Client: The target is a DUF4377 domain-containing protein from Bacteroides.

Target sequence: MKTKNLFGILMLFLFTFASISCDKDDMTDKVETIKMYVSAETDTYIPWGSDTPVECMLIKEEGNSSYSKLPLNGIEGFVYKKGFEYTLKVEKTTLANPPADDSDVRYKLIEIITEQEK

Starting minibinder: NIYIILIKIFYIIYIQLKKLNLIKDKKFRERVKRNLYELRRNVPKGKRKRVQHAFFQLEGILDHVEEFEEEELYEIQETALELLEKMVRIALQ

Predicted structure:
Amino acid sequence: MKTKNLFGILMLFLFTFASISCDKDDMTDKVETIKMYVSAETDTYIPWGSDTPVECMLIKEEGNSSYSKLPLNGIEGFVYKKGFEYTLKVEKTTLANPPADDSDVRYKLIEIITEQEK
Amino acid sequence: NIYIILIKIFYIIYIQLKKLNLIKDKKFRERVKRNLYELRRNVPKGKRKRVQHAFFQLEGILDHVEEFEEEELYEIQETALELLEKMVRIALQ
Repeated sequence: MKTKNLFGILMLFLFTFASISCDKDDMTDKVETIKMYVSAETDTYIPWGSDTPVECMLIKEEGNSSYSKLPLNGIEGFVYKKGFEYTLKVEKTTLANPPADDSDVRYKLIEIITEQEK
Repeated sequence: NIYIILIKIFYIIYIQLKKLNLIKDKKFRERVKRNLYELRRNVPKGKRKRVQHAFFQLEGILDHVEEFEEEELYEIQETALELLEKMVRIALQ
């Protein structure tokens, strides 16, 4: 075992513990209203228990410089149309204690700010 | 021992993500994605959906990193490492 590799693993564990201990409201859900860009182009992901890619949205939350993948039904109340790009106002809920078989983040459509065919 | 397996896979991906000079190479990213999917496969059954949001963000970064300028890569690297750490923290709970 390489000494540098062992030290690196230990330091990463310590980082993880420090991040968990640092200012986190683990007792309550966080609800925020954000703007979200949704690309006119889709991507794919592989669902759990499958080897077959399925189509998904590409989104950017305000303040993020990178795309995230999101299932086509991943925003409650929003019907995505491929070929259209959107700016949405969404309610983002980050669950403090999500159920065992549920995501820790939920999105709900508040308003379609813009919708434009590309 | 699932803890040891998760930590080994985490370390491999962590080292890969630290290599900014390789992140725009498609074959390198494919290796990172294979390890990321191996990490996902080892997430305990009750935690799988809980890591999904972070996994989607990390995969989105990897699949679209070519859209970033050189000066943006450091911020993207930090984001990717934070997402990886979050996935492992959830998996180990």

Consultant: All structures and binding outcomes here are computed estimates, untested by experiment.

Client: Predict how the binder mutations Y14E, R40E and F56V affect complex formation. Y14 touches target L12, R40 target I46 and W48, and F56 target Y45, K69 and P71.

Consultant: It is predicted to be strongly disfavoured, with no reliable pose. Lost aromatic packing or the charge reversal could be responsible. The start remains the reference, the design each candidate builds on and must beat.

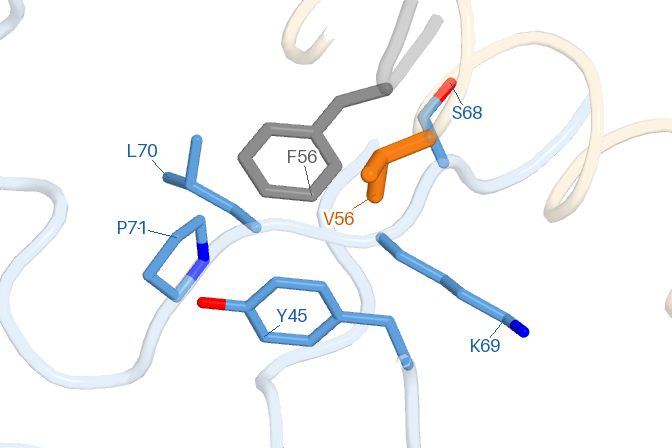
F56V near target Y45, K69 and P71, with the old side chain gray, the new orange and the target blue. Each close-up shows one of several predicted models, with close polar atoms joined by dashes; a bond that most other predictions lack is treated as absent in the text.

Client: What is the expected outcome of Y14L, R50A and R89H? Y14 meets target L12, R50 target P98, and R89 target T16 and I20.

Consultant: Probably diminished binding. L14 and H89 make no lasting contact, and A50 only grazes target D102 to D104. The shorter side chains may lack reach.

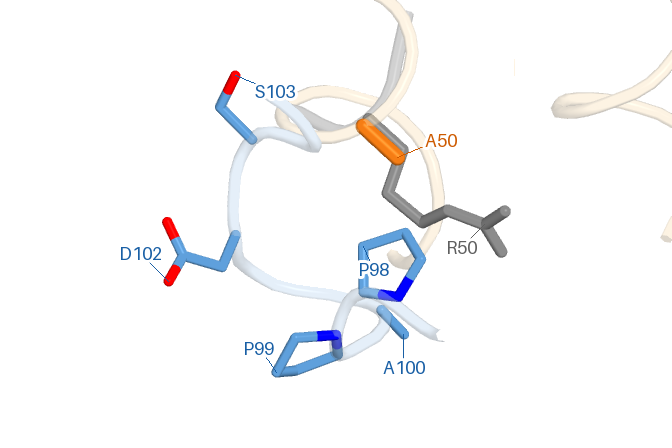
R50A near target P98, D102 and S103.

Client: Loop residue F68 rests on target S65 and S66. Is binding better after F68L, or not?

Consultant: Better, yes, in the prediction, so this becomes the reference. L68 just brushes target S65; the contacts don't explain the gain.

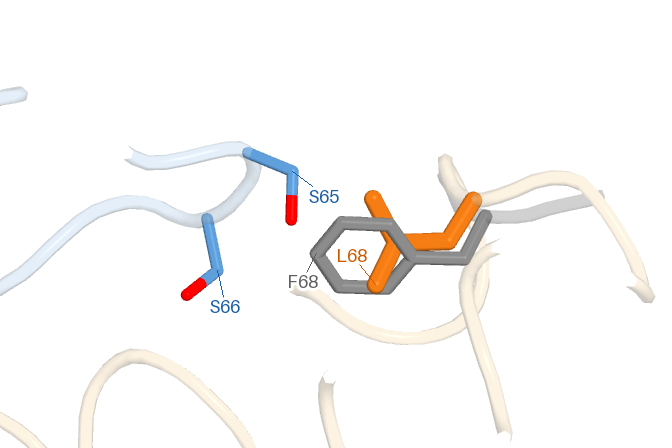
F68L beside target S65 and S66.

Client: Do R48G, E72D and L92Y reduce the binder's hold? R48 lies against target W48, E72 grazes target S65, and L92 meets target F13 and F17.

Consultant: Yes, the predicted hold is reduced. G48 scarcely reaches target W48, D72 still grazes S65, and Y92 loses steady contact. Glycine may sacrifice both packing and helix stability.

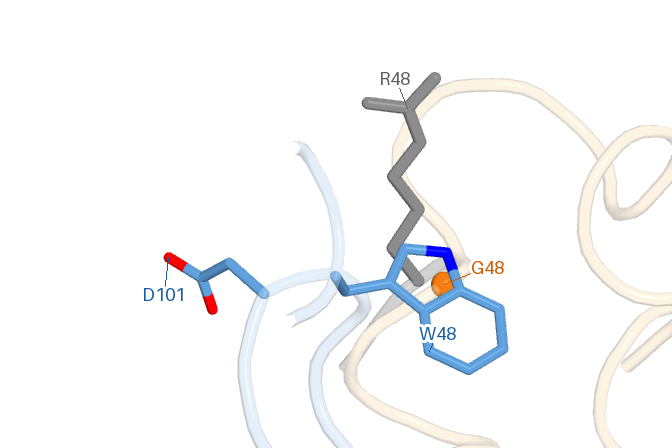
R48G near target W48 and D101.

Client: F55, in helix 3, has no steady target contact. Would you keep F55I or drop it?

Consultant: Drop it; predicted binding suffers badly. No dependable pose emerges, and the contacts offer no explanation.

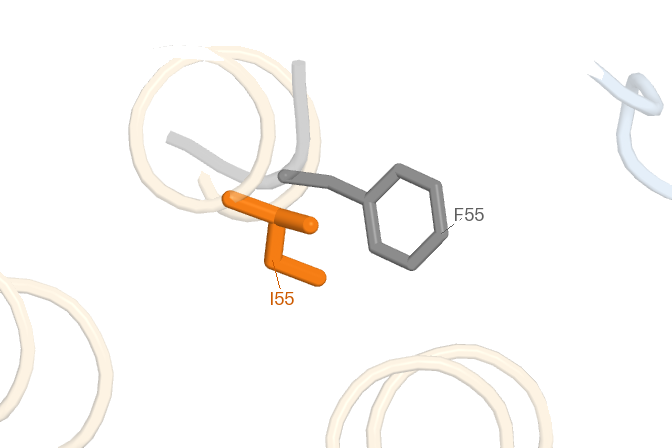
F55I, with no target residue close enough to draw.

Client: What happens with Y11F, R48K and V51A? Y11 touches target L6 and I9, while R48 lies against target W48 and V51 skims it.

Consultant: Binding is expected to deteriorate. K48 still meets target W48, but F11 and A51 lack steady contacts, which may account for the decline.

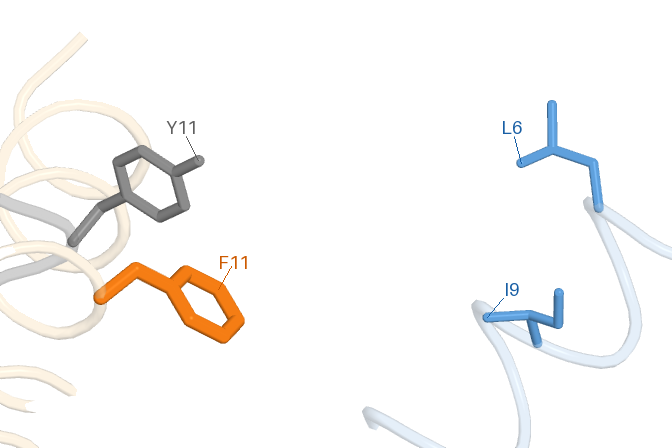
Y11F near target L6 and I9.

Client: Predict the outcome of R40I, K47R and F56Y. R40 hydrogen-bonds to target I46's backbone, K47 grazes target D101, and F56 shares a backbone hydrogen bond with target K69.

Consultant: Complex formation is predicted to be strongly disfavoured. I40 and Y56 retain the packing, and R47 grazes target A100, but both hydrogen bonds disappear, a possible cause.

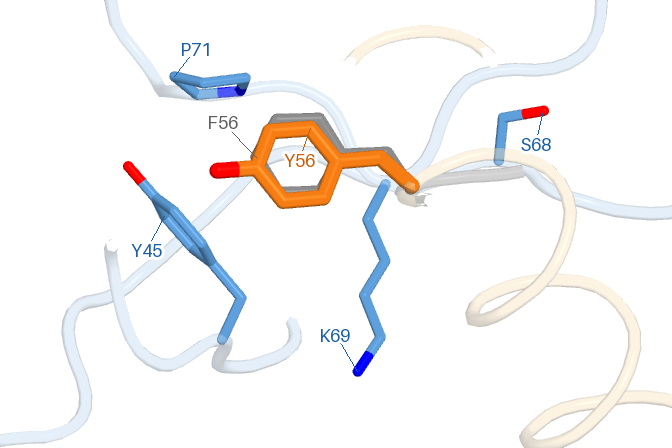
F56Y among target Y45, K69 and P71.

Client: What is expected of R40K, F55I and L83A? Of the old residues, only R40 steadily touches the target, at I46 and W48.

Consultant: Improved binding is predicted, making this candidate the reference. K40 and I55 both sit against target W48, whose broad ring suits aliphatic packing. Since F55I alone fares badly, it apparently needs K40, A83 or both.

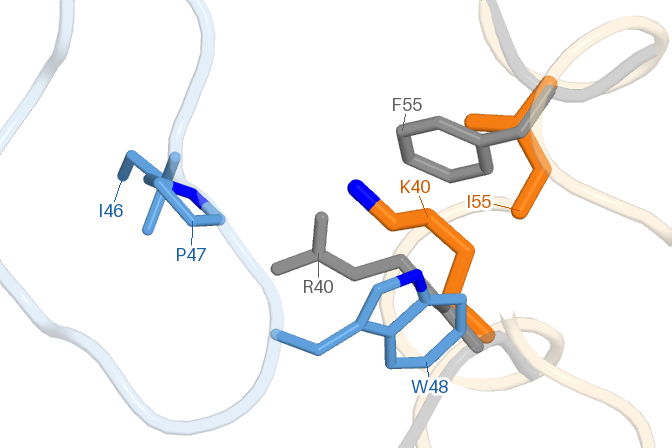
R40K and F55I near target I46, P47 and W48.

Client: Is binding better after R50Y, Q52F and R89V? R50 touches target P98 and A100, Q52 hydrogen-bonds to target W48, and R89 skims target A18 and S21.

Consultant: No, it's predicted to be far worse, without a credible pose. Phenylalanine cannot form glutamine's side-chain hydrogen bonds, which may contribute.

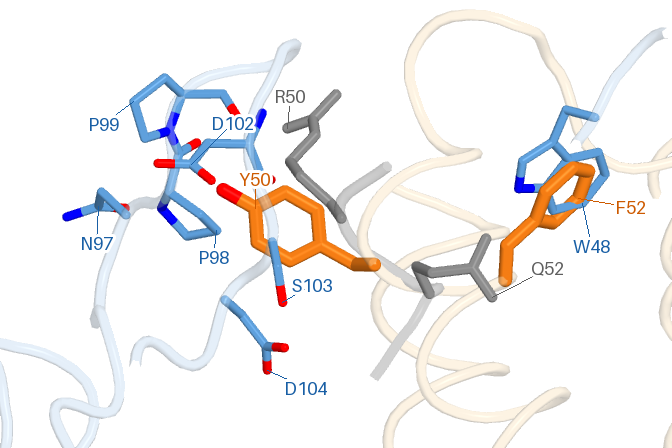
R50Y and Q52F laid onto the earlier pose, near target W48 and P98.

Client: Q57 lightly touches target Y67 and S68. Does Q57E reduce the hold?

Consultant: Yes, the modelled hold falls sharply. E57 makes a backbone hydrogen bond with target S68, but the pose shifts and binder H64 leaves target Y67. With size nearly unchanged, the negative charge is the likely cause.

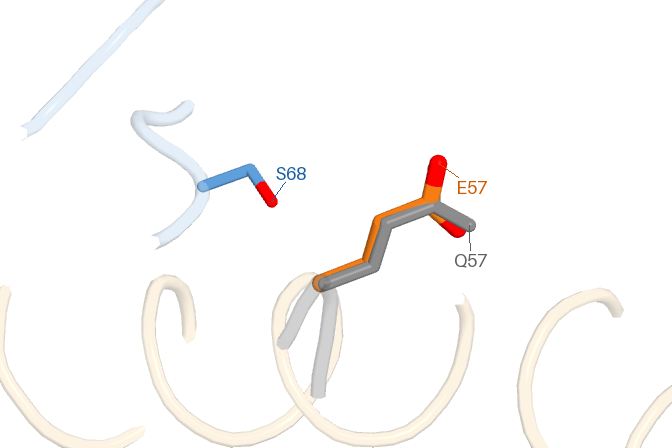
Q57E beside target S68.

Client: L68 brushes target S65. Would you keep L68V or drop it?

Consultant: Either way; predicted binding hardly shifts, so the reference retains leucine. V68 also brushes S65, suggesting either aliphatic residue suffices.

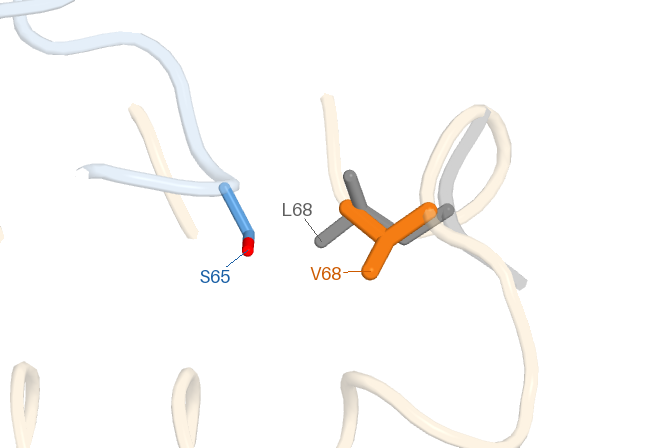
L68V beside target S65.

Client: What happens with R50F, V51W and D63S? R50 meets target P98 and A100, V51 skims target W48, and D63 forms a salt bridge with target K69.

Consultant: Predicted binding deteriorates greatly, leaving no trustworthy pose. Serine cannot keep the salt bridge, and the new rings may crowd the target's loops.

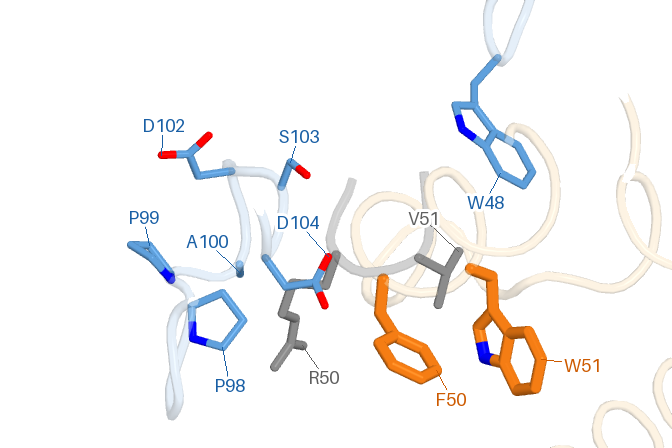
R50F and V51W laid onto the earlier pose, near target W48, P98 and A100.

Client: Predict the outcome of K49Y, F56Y and E59D. K49 touches target D101 and D102, F56 target Y45, K69 and P71, and E59 target K69.

Consultant: Complex formation is predicted to be strongly disfavoured. Yet those contacts persist, Y49 adds target W48, and D59 pairs with K69's charge. The contacts don't explain it, though removing a positive charge beside two aspartates may hurt.

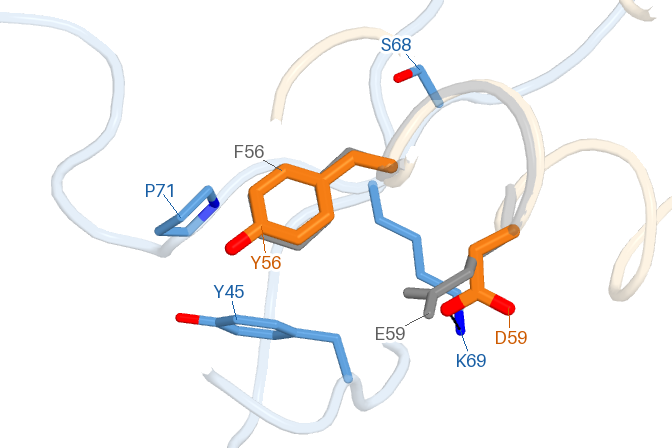
F56Y and E59D near target Y45, K69 and P71.

Client: What is expected of K40R, L68F and A83L? K40 rests on target W48, L68 brushes target S65, and A83 has no steady contact.

Consultant: Greatly diminished binding is expected, with no reliable pose. This candidate is the start plus F55I, again suggesting that I55 depends on K40, A83 or both.

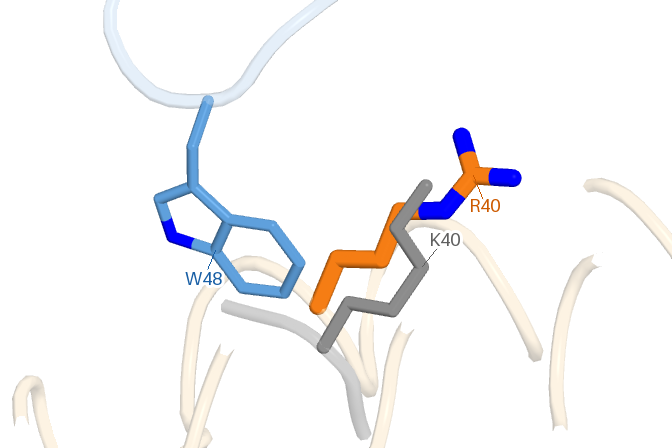
K40R beside target W48.

Client: Is binding better after R48L, I61A and E85Q? R48 meets target W48, I61 skims target S66 and Y67, and E85 touches target F17.

Consultant: No, it's computed to be much worse. Without a convincing pose, the blame can't be divided, though both the leucine and the alanine may weaken helix 3's fit.

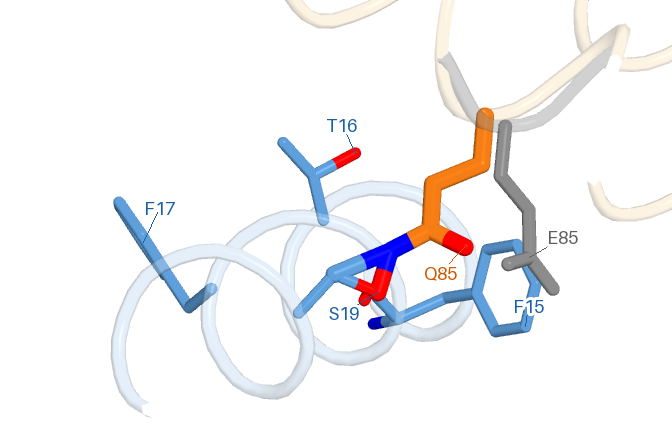
E85Q near target T16 and F17.

Client: Do I7K, I76A and M87I reduce the hold? I7 touches target L10, M11 and L14, I76 target S66, and M87 nothing steadily.

Consultant: No, the predicted hold becomes firmer, and this is the new reference. K7 and I87 lack steady contacts, and A76 only grazes S66. Elsewhere, binder H53 gains target Y107, and binder E75 gains target N64 and a hydrogen bond to S65's backbone. The benefit may be indirect, with helix 4 settling closer.

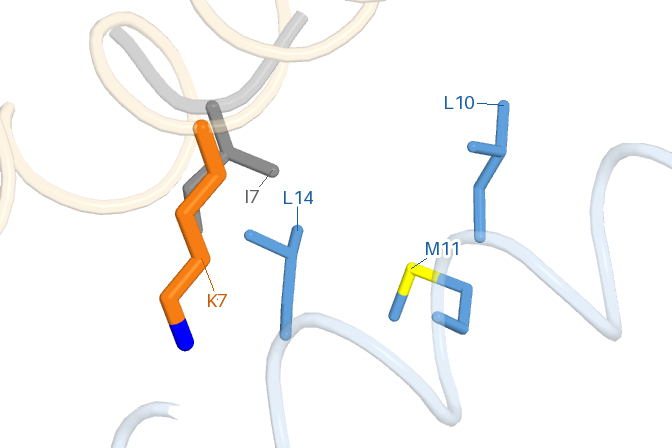
I7K near target L10, M11 and L14.

Client: Would you keep F10Y, Q57E and L68Y? F10 has no steady contact, Q57 makes a backbone hydrogen bond with target S68, and L68 rests on target S65.

Consultant: Drop them; predicted binding suffers greatly. Y10 stays unengaged, E57 keeps the bond, and Y68 meets target S66, but binder I61 loses its backbone bond with target Y67. Q57E is a suspect, being harmful alone.

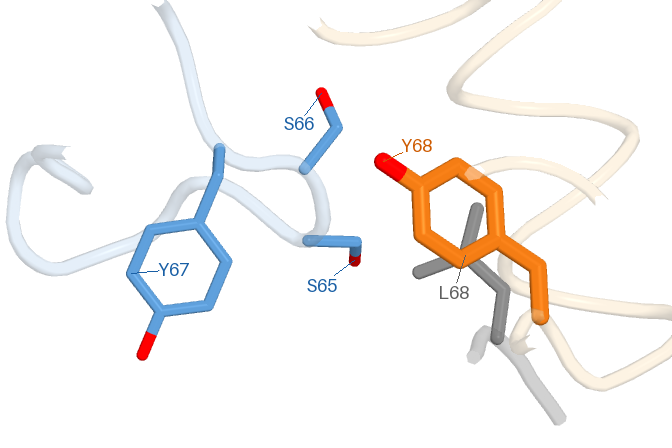
L68Y near target S65, S66 and Y67.

Client: F56 lies against target Y45, K69 and P71. What happens with F56I?

Consultant: Binding is predicted to deteriorate severely. I56 keeps target Y45 and K69 but loses P71 and the backbone bond with K69. The flat ring probably spans this patch better than a branched side chain.

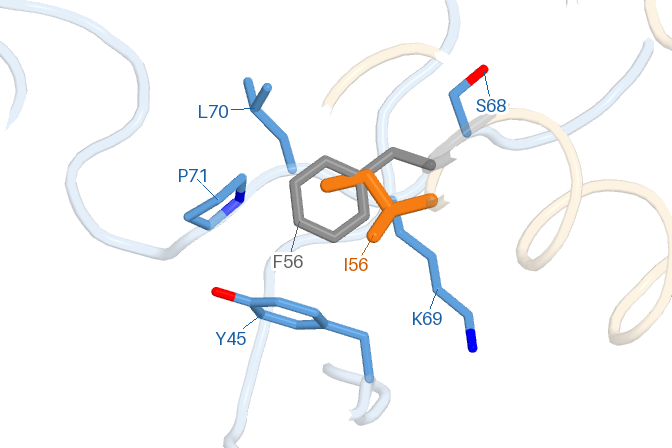
F56I among target Y45, K69 and P71.

Client: Which design is best overall?

Consultant: The one carrying I7K, R40K, F55I, F68L, I76A, L83A and M87I. It is predicted to bind far better than the start, with a confidently modelled interface.

Final sequence: NIYIILKKIFYIIYIQLKKLNLIKDKKFRERVKRNLYELKRNVPKGKRKRVQHAIFQLEGILDHVEELEEEELYEAQETALEALEKIVRIALQ

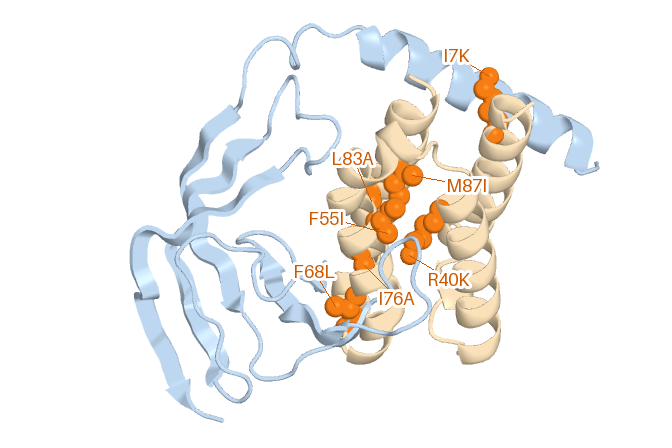
The final complex, target pale blue and binder pale orange, with side chains that differ from the start as orange spheres.

Client: What does this target want from a binder?

Consultant: The predictions favour an interface carried by helix 3, with phenylalanine at 56 across target Y45, K69 and P71, and neutral glutamine at 57. Around target W48, they favour aliphatic packing from binder K40, R48, V51, Q52 and I55, with I55 succeeding only alongside K40 and A83.

Polar partners complete the model, though none is tested alone: binder K49 by target D101 and D102, H53 by target Y107, D63 by target K69, H64 by target D43, E75 by target S65, and K86 by target D104. Leucine or valine suits binder position 68.

The predictions argue against isoleucine at 56 and glutamate at 57. Valine or tyrosine at 56, and replacing binder R48 or R50, also fare poorly, but are tried only with other mutations, so those warnings are less certain.